The target was the resolvase/invertase-type recombinase catalytic domain-containing protein from Eubacteriales.

Target sequence: MNKYNGTYMYEGLLFIKSMMSFNNVMKQAVEDQAYAFKVGIECNDVAVDDGVSTSVDREQMRNLIEKLETGKYAVLVVEDIYDITRNPEDLMAMMDRINNLVVTIFDLGTMSARYNNHAVEC

Starting nanobody, numbered sequentially along the chain: QVQLQESGGGLVQAGGSLRLSCTVSGRTSSTSVLGWFRQAAGKGREFVAAMSWSRSFTYHTDSVKGRFTISKDSAKNTMYLQMNSLKPEDTAVYYCAHTDVSDVSSSDDEPDNWGQGTQVTVSS

Predicted starting complex, target first:
């Protein structure tokens, strides 16, 4: 957790998937950081995916996992959970992998934490 | 109006280090972003690293991952680029740049303000 104006904040890594220009990617990053801040997440680093590959094994995803493996971040912030991958089985596997790193996934599109619910036993 | 002044460039042997500085003056905002770009002779301008000015987040291009670090000293209004393990392919003119992303349209590709550039030359 990070201290900010006398309150503690969770350390977040912001993931942005965008094919847009530098200016527009940075605009998304600033806006998303502000939204995350409102819910107690301070994003001090950003991982950008240019959207060229759709594979869950893409270089940008490997780089993302590598950053999460450092243990620096408690939360991964995404604009949309499907930015990780649009394939349902691959998404569930990747979400499990991220959660096993003791990282919570927060979805700005729903303004809620996302995790795999193992059916209704969940 | 934001004004940018680079310093710290020079000639260095491969494997060496340099730290570039960019002194920032004029009016910045909570939506200001500053960054480093570089341009090798005969090549297009390449993004290197960026950070938000009022907040802490940073971003580095993959080609400099682990070797370059962007940072700031808010008391001195100065942004830095620490360059370690330099390679001859890092030879370029390095520019600091600024944009205020609150005014960016979807068609706007370029930062609003540029410094004059500083030459970094890495000998083999």
């Amino acid at each position: 957790m990070n201290k900010y104006n006398g309150t503690y904040m969770y350390e977040g890594l912001l993931f942005i998937k965008s094919m847009m220009s530098f200016n527009n990617v940075m605009k998304q990053a600033v806006e998303d950081q502000a939204y995350a801040f409102k819910v107690g997440i301070e994003c001090n680093d950003v991982a950008v995916d240019d959207g060229v590959s759709t594979s869950v094994d893409r270089e940008q995803m490997r780089n993302l996992i590598e950053k999460l493996e450092t243990g620096k971040y408690a939360v991964l912030v995404v604009e949309d959970i499907y930015d990780i991958t649009r394939n349902p089985e691959d998404l569930m596997a990747m979400m499990d992998r991220i959660n096993n790193l003791v990282v919570t996934i927060f979805d700005l599109g729903t303004m809620s934490a996302r995790y795999n619910n193992h059916a209704v036993e969940c | 109006q934001v004004q940018l002044q680079e310093s710290g460039g020079g000639l260095v042997q491969a494997g060496g280090s340099l730290r570039l500085s960019c002194t920032v003056s004029g009016r910045t905002s909570s939506t200001s972003v500053l960054g480093w770009f570089r341009q090798a002779a005969g090549k297009g301008r390449e993004f290197v690293a960026a950070m938000s000015w009022s907040r802490s987040f940073t971003y580095h291009t993959d080609s400099v991952k682990g070797r370059f670090t962007i940072s700031k000293d808010s008391a001195k209004n100065t942004m830095y680029l620490q360059m370690n393990s330099l390679k001859p392919e890092d030879t370029a003119v390095y520019y600091c740049a600024h944009t205020d992303v609150s005014d960016v349209s979807s068609s706007d590709d370029e930062p609003d303000n540029w410094g004059q550039g500083t030459q970094v030359t890495v000998s083999s």

All structures and binding outcomes here were predictions, with no experimental measurements behind them.

## Round 1: E110Q

Binder E110, in CDR3, hydrogen-bonded through its backbone to target N23. The E110Q swap was predicted to leave affinity about as it was, so the starting sequence remained the working design. The variant could not be placed reliably on the target, which left its contacts unknown. A backbone bond needs no particular side chain, and that may be why removing the charge mattered little.

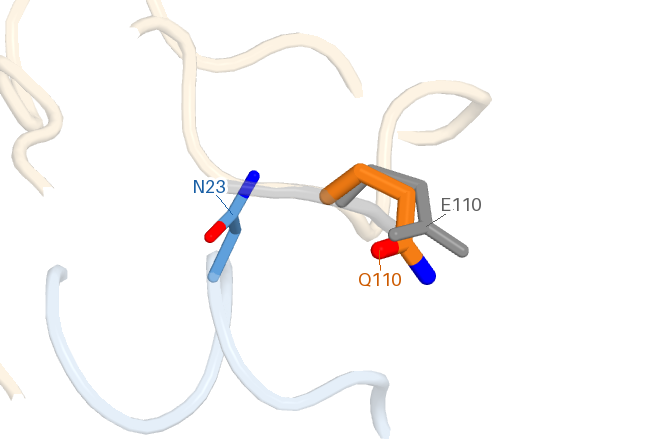
E110Q beside target N23, with the old side chain in gray, the new one in orange and target residues in blue. In every panel, a dashed line is a polar contact in that particular model; the description keeps to bonds found in a majority of the models.

## Round 2: S56H+Y59F+S105D

In the binder's CDR2, S56 grazed target E42 and N44, and Y59 rested on the target strand residues V46 and V48. CDR3 residue S105 brushed target N24. With S56H+Y59F+S105D in place, the binder appeared in the predictions to match the working design, and the swaps were dropped.

H56 only skimmed target Q33 and N44, F59 lay against M26 and V48, and D105 found no steady partner. Elsewhere, binder V104 gained contact with target N24, while binder K65 lost its hydrogen bond to N63. The tyrosine hydroxyl at 59 may have been dispensable, though offsetting effects could not be excluded.

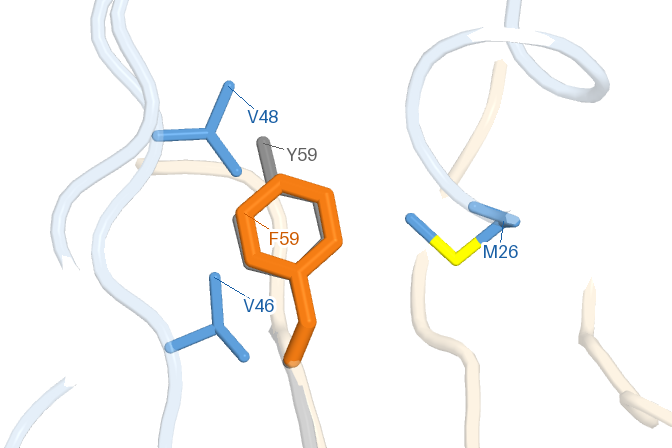
Y59F with target M26, V46 and V48.

## Round 3: T31Y+S52I+T58K

Binder T31 in CDR1 and S52 in CDR2 made only glancing contact with the target helix, at V30 and Q33 respectively. Binder T58 formed a backbone-to-backbone hydrogen bond with target N44. Under T31Y+S52I+T58K, predicted affinity went up, and this became the working design.

Y31 and I52 both settled against target V30, and K58 kept the backbone bond, although binder K65 lost its salt bridge to target E66. Covering a hydrophobic valine with larger, less polar side chains was a plausible source of the gain, but this round could not separate the swaps.

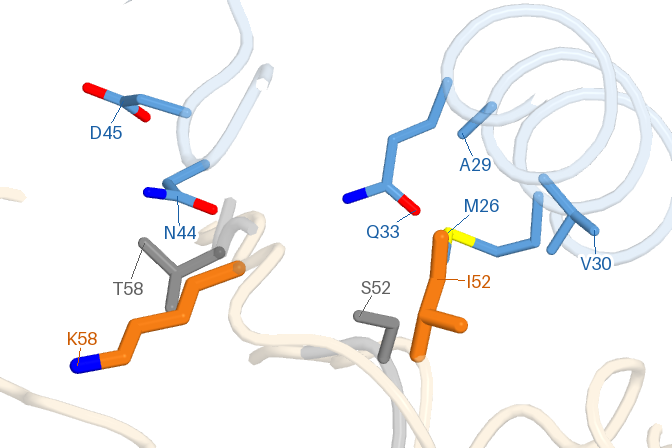
T58K and S52I near target A29, V30, Q33 and N44.

## Round 4: Y59D+P111K

Binder Y59 lay across target V25, V46 and V48, and CDR3 residue P111 sat against target F22. Relative to the working design, Y59D+P111K made a far poorer predicted binder and was discarded. No trustworthy pose emerged. Both swaps put a charge where a ring had met hydrophobic side chains, so either or both could have carried a heavy cost for shedding water.

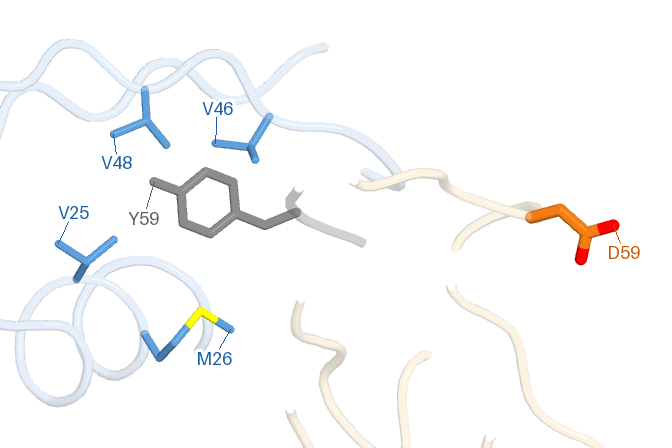
Y59D laid onto the earlier design's pose, with target V25, M26, V46 and V48.

## Round 5: S56Y

Binder S56 sat against N44, a target loop residue between strand segments. After S56Y, computed affinity was lower, and the serine stayed. The tyrosine only brushed N44. Its large ring apparently found no useful surface at this polar spot and gave up the closer fit of the serine.

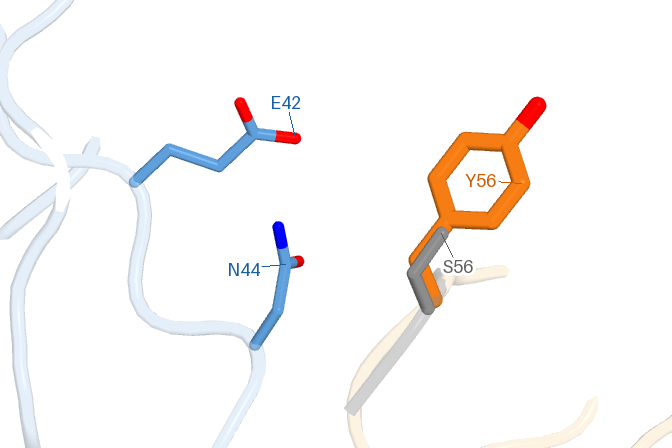
S56Y with target E42 and N44.

## Round 6: S56H+K58T+Y59A

Binder S56 touched target N44, K58 bonded to that residue's backbone, and Y59 covered target V25, V46 and V48. Grafting S56H+K58T+Y59A onto the working design loosened its predicted grip, so the swaps were not kept.

The variant's placement was too uncertain to read contacts from. Histidine at 56 and threonine at 58 had both been present in the neutral variant of round 2, which made the lost ring at 59 the leading suspect, though it was not tested alone.

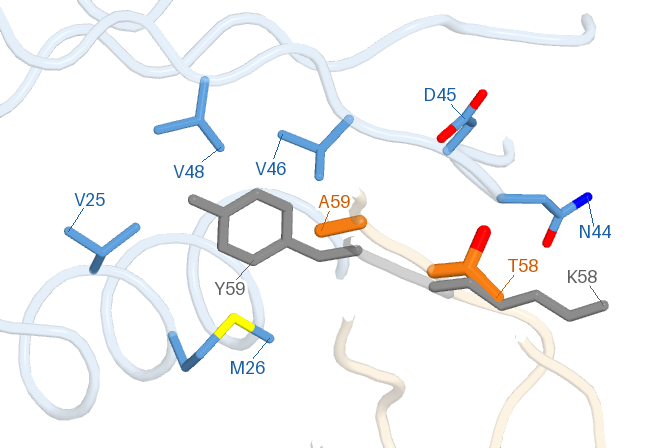
Y59A and K58T near target V25, N44, V46 and V48.

## Round 7: S106Q

Binder S106, in CDR3, lightly touched target N24. S106Q left predicted affinity roughly unchanged and was not adopted. The longer glutamine reached target M20, but contact was lost between binder R55 and target Q33 and between binder P111 and target F22. The gain and the losses may have cancelled out.

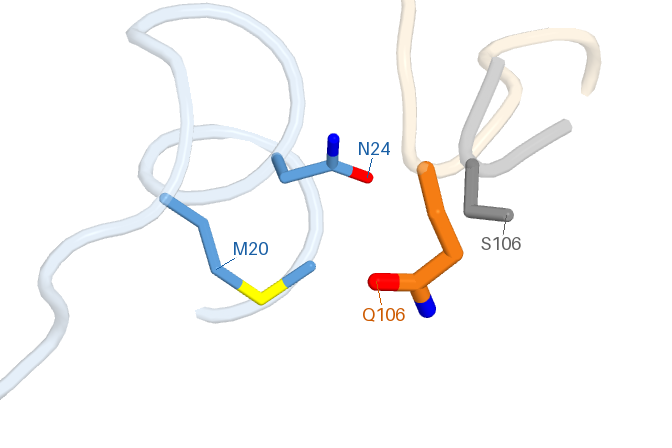
S106Q with target M20 and N24.

## Round 8: T99V

Binder T99, early in CDR3, just reached target F22 and N23. With T99V in place, the binder was predicted to outbind the working design, and it took over that role. Valine touched the same residues just as lightly, so the contacts did not explain the gain. Trading a hydroxyl for a methyl at nearly the same size may have suited the surroundings of F22 or steadied the loop.

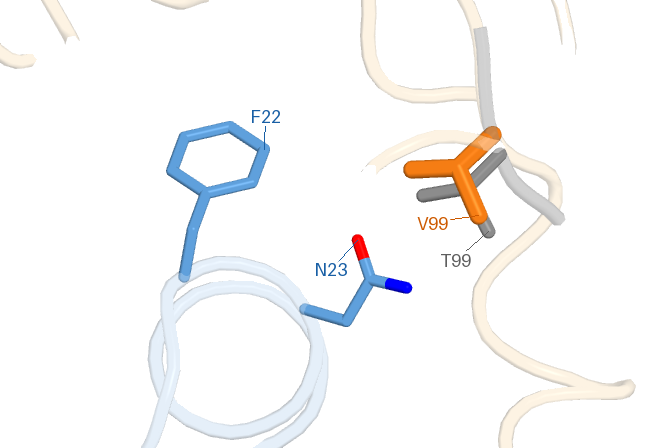
T99V with target F22 and N23.

## Round 9: V99Y

Binder V99 sat at the edge of contact with target F22 and N23. Under V99Y, modelled affinity went down sharply, and valine was retained.

The tyrosine pressed against both residues and hydrogen-bonded to N23, while binder F57 gained contact with target Q33 and Y59 with V25. However, binder K58 lost its backbone bond to target N44, F57 left N44, and V101 left M26. The ring probably needed more room than the site offered and shifted the binder, so better local contacts came at the expense of the wider interface.

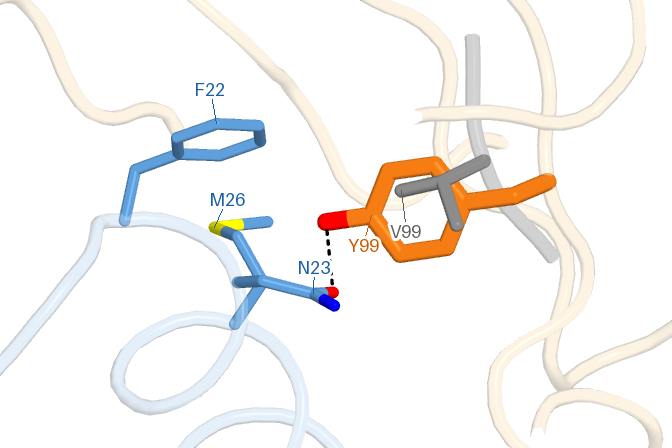
V99Y with target F22, N23 and M26.

## Round 10: I52F

Binder I52 leaned on V30 in the target helix. Relative to the working design, I52F gave a much poorer binder in the predictions and was set aside. Phenylalanine still met V30, but binder A50 lost target M26 and binder V101 lost V30. The ring was likely too bulky and held its neighbors off the helix.

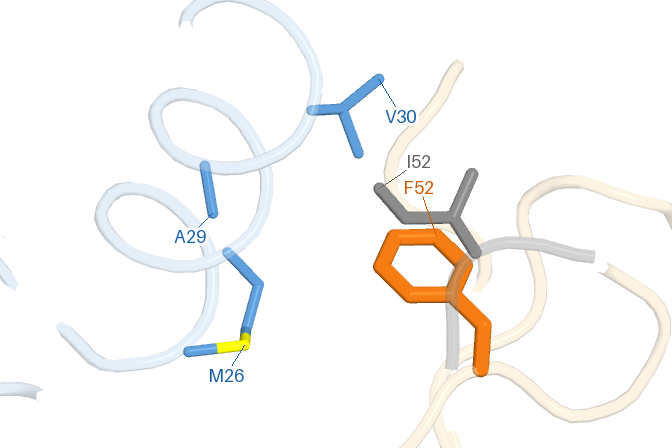
I52F with target M26, A29 and V30.

## Round 11: E110Y

Binder E110 held target N23 through a backbone hydrogen bond. After E110Y, predicted affinity was about the same, and the working design kept its glutamate. The tyrosine preserved the bond. Together with round 1, this suggested that the main chain mattered more here than the side chain.

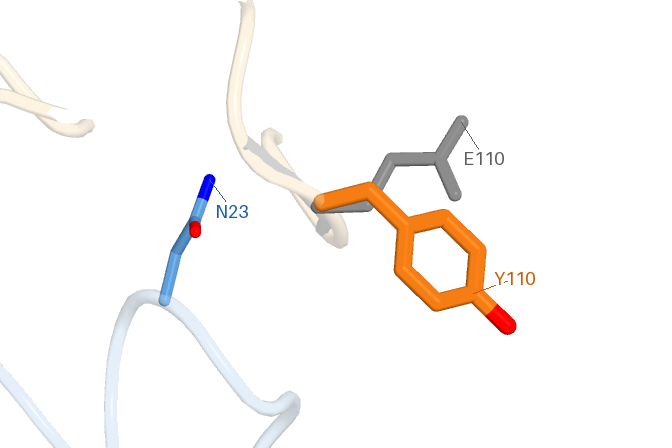
E110Y with target N23.

## Round 12: I52S

Binder I52 was in contact with target V30, and I52S restored the starting residue. Grafting it onto the working design weakened the computed grip, so isoleucine stayed.

Serine made no steady target contact, and binder V33 and A50 lost target F22 and M26 respectively. A new hydrogen bond from binder S56 to target N44, and new F57 contacts with V30 and Q33, did not compensate. This reversal isolated a benefit of I52: the site seemed to favor a medium-sized hydrophobic residue, with serine too small and phenylalanine too large.

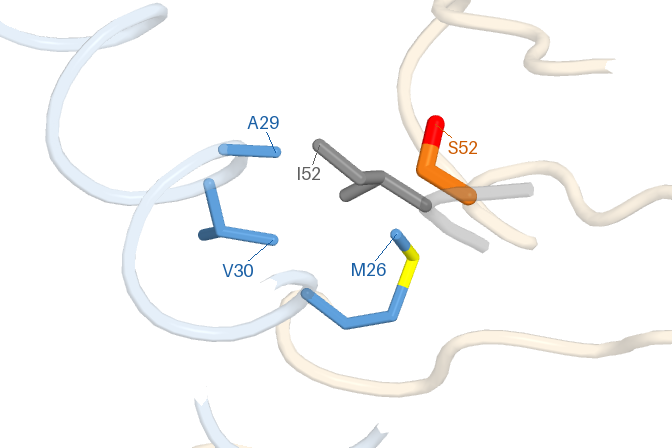
I52S with target M26, A29 and V30.

## Round 13: R55Y

Binder R55, in CDR2, only skimmed target Q33. R55Y improved predicted affinity and was carried into the working design.

The tyrosine lay against Q33 and F37 on the target helix. Binder I52 also reached target A29, and S56 hydrogen-bonded to target E42 through both backbone and side chain, while F57 lost N44. An aromatic ring probably suited the surface beside F37 better than a flexible, charged arginine.

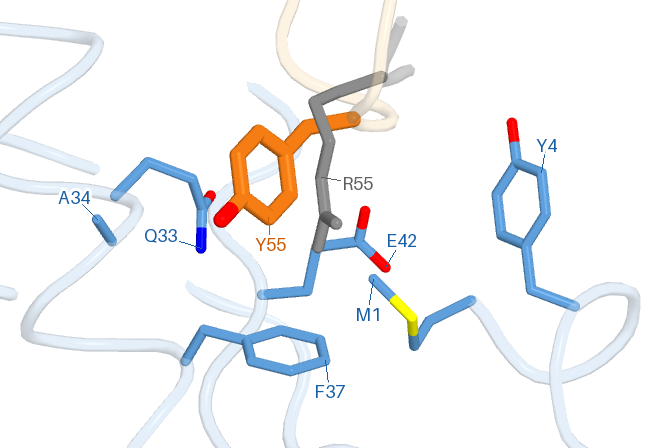
R55Y near target Q33, A34, F37 and E42.

## Round 14: S56G+F57T

Binder S56 touched and hydrogen-bonded to target E42, and binder F57 spread across target L14, M26, A29, C43 and V46. With S56G+F57T in place, the binder appeared to outbind the working design in the predictions, and both swaps were kept.

G56 only grazed target N44. T57 nestled against C43 and D45, hydrogen-bonding to Q33 and to the C43 backbone. Binder K58 added a hydrogen bond to the N44 backbone and a backbone-to-backbone bond with V46, and Y59 reached M26, though binder D109 lost its backbone bond to target N23. The smaller residues may have let CDR2 pair more closely with the target's strand edge, but neither swap was tested alone.

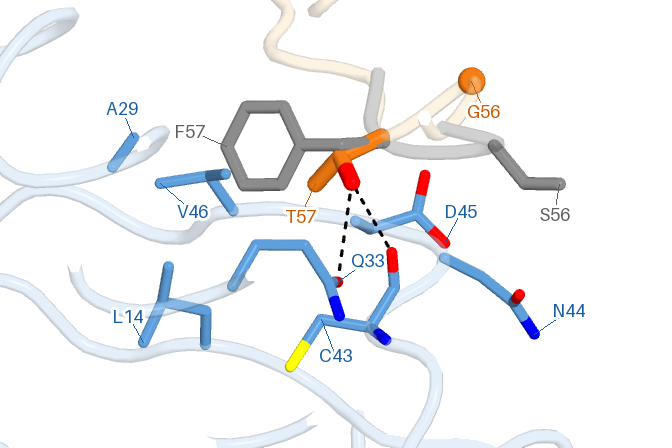
F57T and S56G near target Q33, C43, N44, D45 and V46.

## Round 15: Y55G+T57F

Binder Y55 covered target Q33, A34 and F37, while T57 bonded to Q33 and the C43 backbone and touched D45. Under Y55G+T57F, predicted affinity went down, and the working design stood.

G55 had no steady contact, and F57 lay against target M26, A29, N44 and V46. Binder K58 lost the bonds it had gained in round 14, I52 shifted from A29 to Q33, and D109 regained its bond to N23. Losing the ring at 55 and loosening the strand pairing could each have contributed.

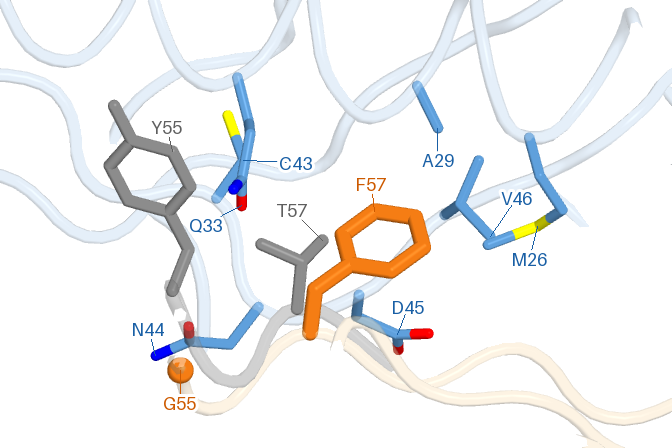
T57F and Y55G near target M26, A29, Q33, C43 and V46.

## What the predictions favored

The best design came from round 14 and carried T31Y+S52I+R55Y+S56G+F57T+T58K+T99V. It was predicted to bind far better than the start, with a confidently modelled interface.

Final sequence: QVQLQESGGGLVQAGGSLRLSCTVSGRTSSYSVLGWFRQAAGKGREFVAAMIWSYGTKYHTDSVKGRFTISKDSAKNTMYLQMNSLKPEDTAVYYCAHVDVSDVSSSDDEPDNWGQGTQVTVSS

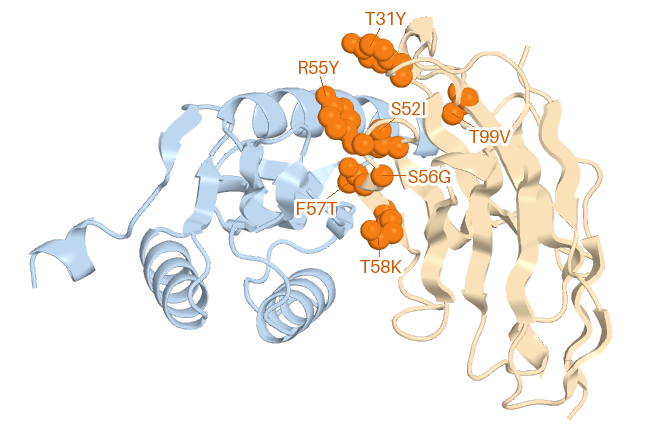
The whole final complex, with the target in pale blue, the binder in pale orange and side chains that differ from the start as orange spheres.

The predictions favored well-fitted hydrophobic cover for the target's helical face. Binder V33, F37, F47, A50 and P111 surrounded target F22, while Y31, I52 and V101 gathered on V30. Among the residues tried, the best were a medium-sized aliphatic at 52, an aromatic at 55 facing target F37, and a compact nonpolar residue at 99.

Along the target's strand, the predictions favored backbone pairing through binder 58, with glycine and threonine together at 56 and 57 and an aromatic at 59 over target V46 and V48. Binder 106 and 110 tolerated the swaps tried without benefit. The changes to avoid were bulky rings at 52 and 99, tyrosine at 56 and serine at 52. On the evidence of combined swaps only, the predictions also argued against removing the rings at 55 and 59 or placing charges at 59 and 111.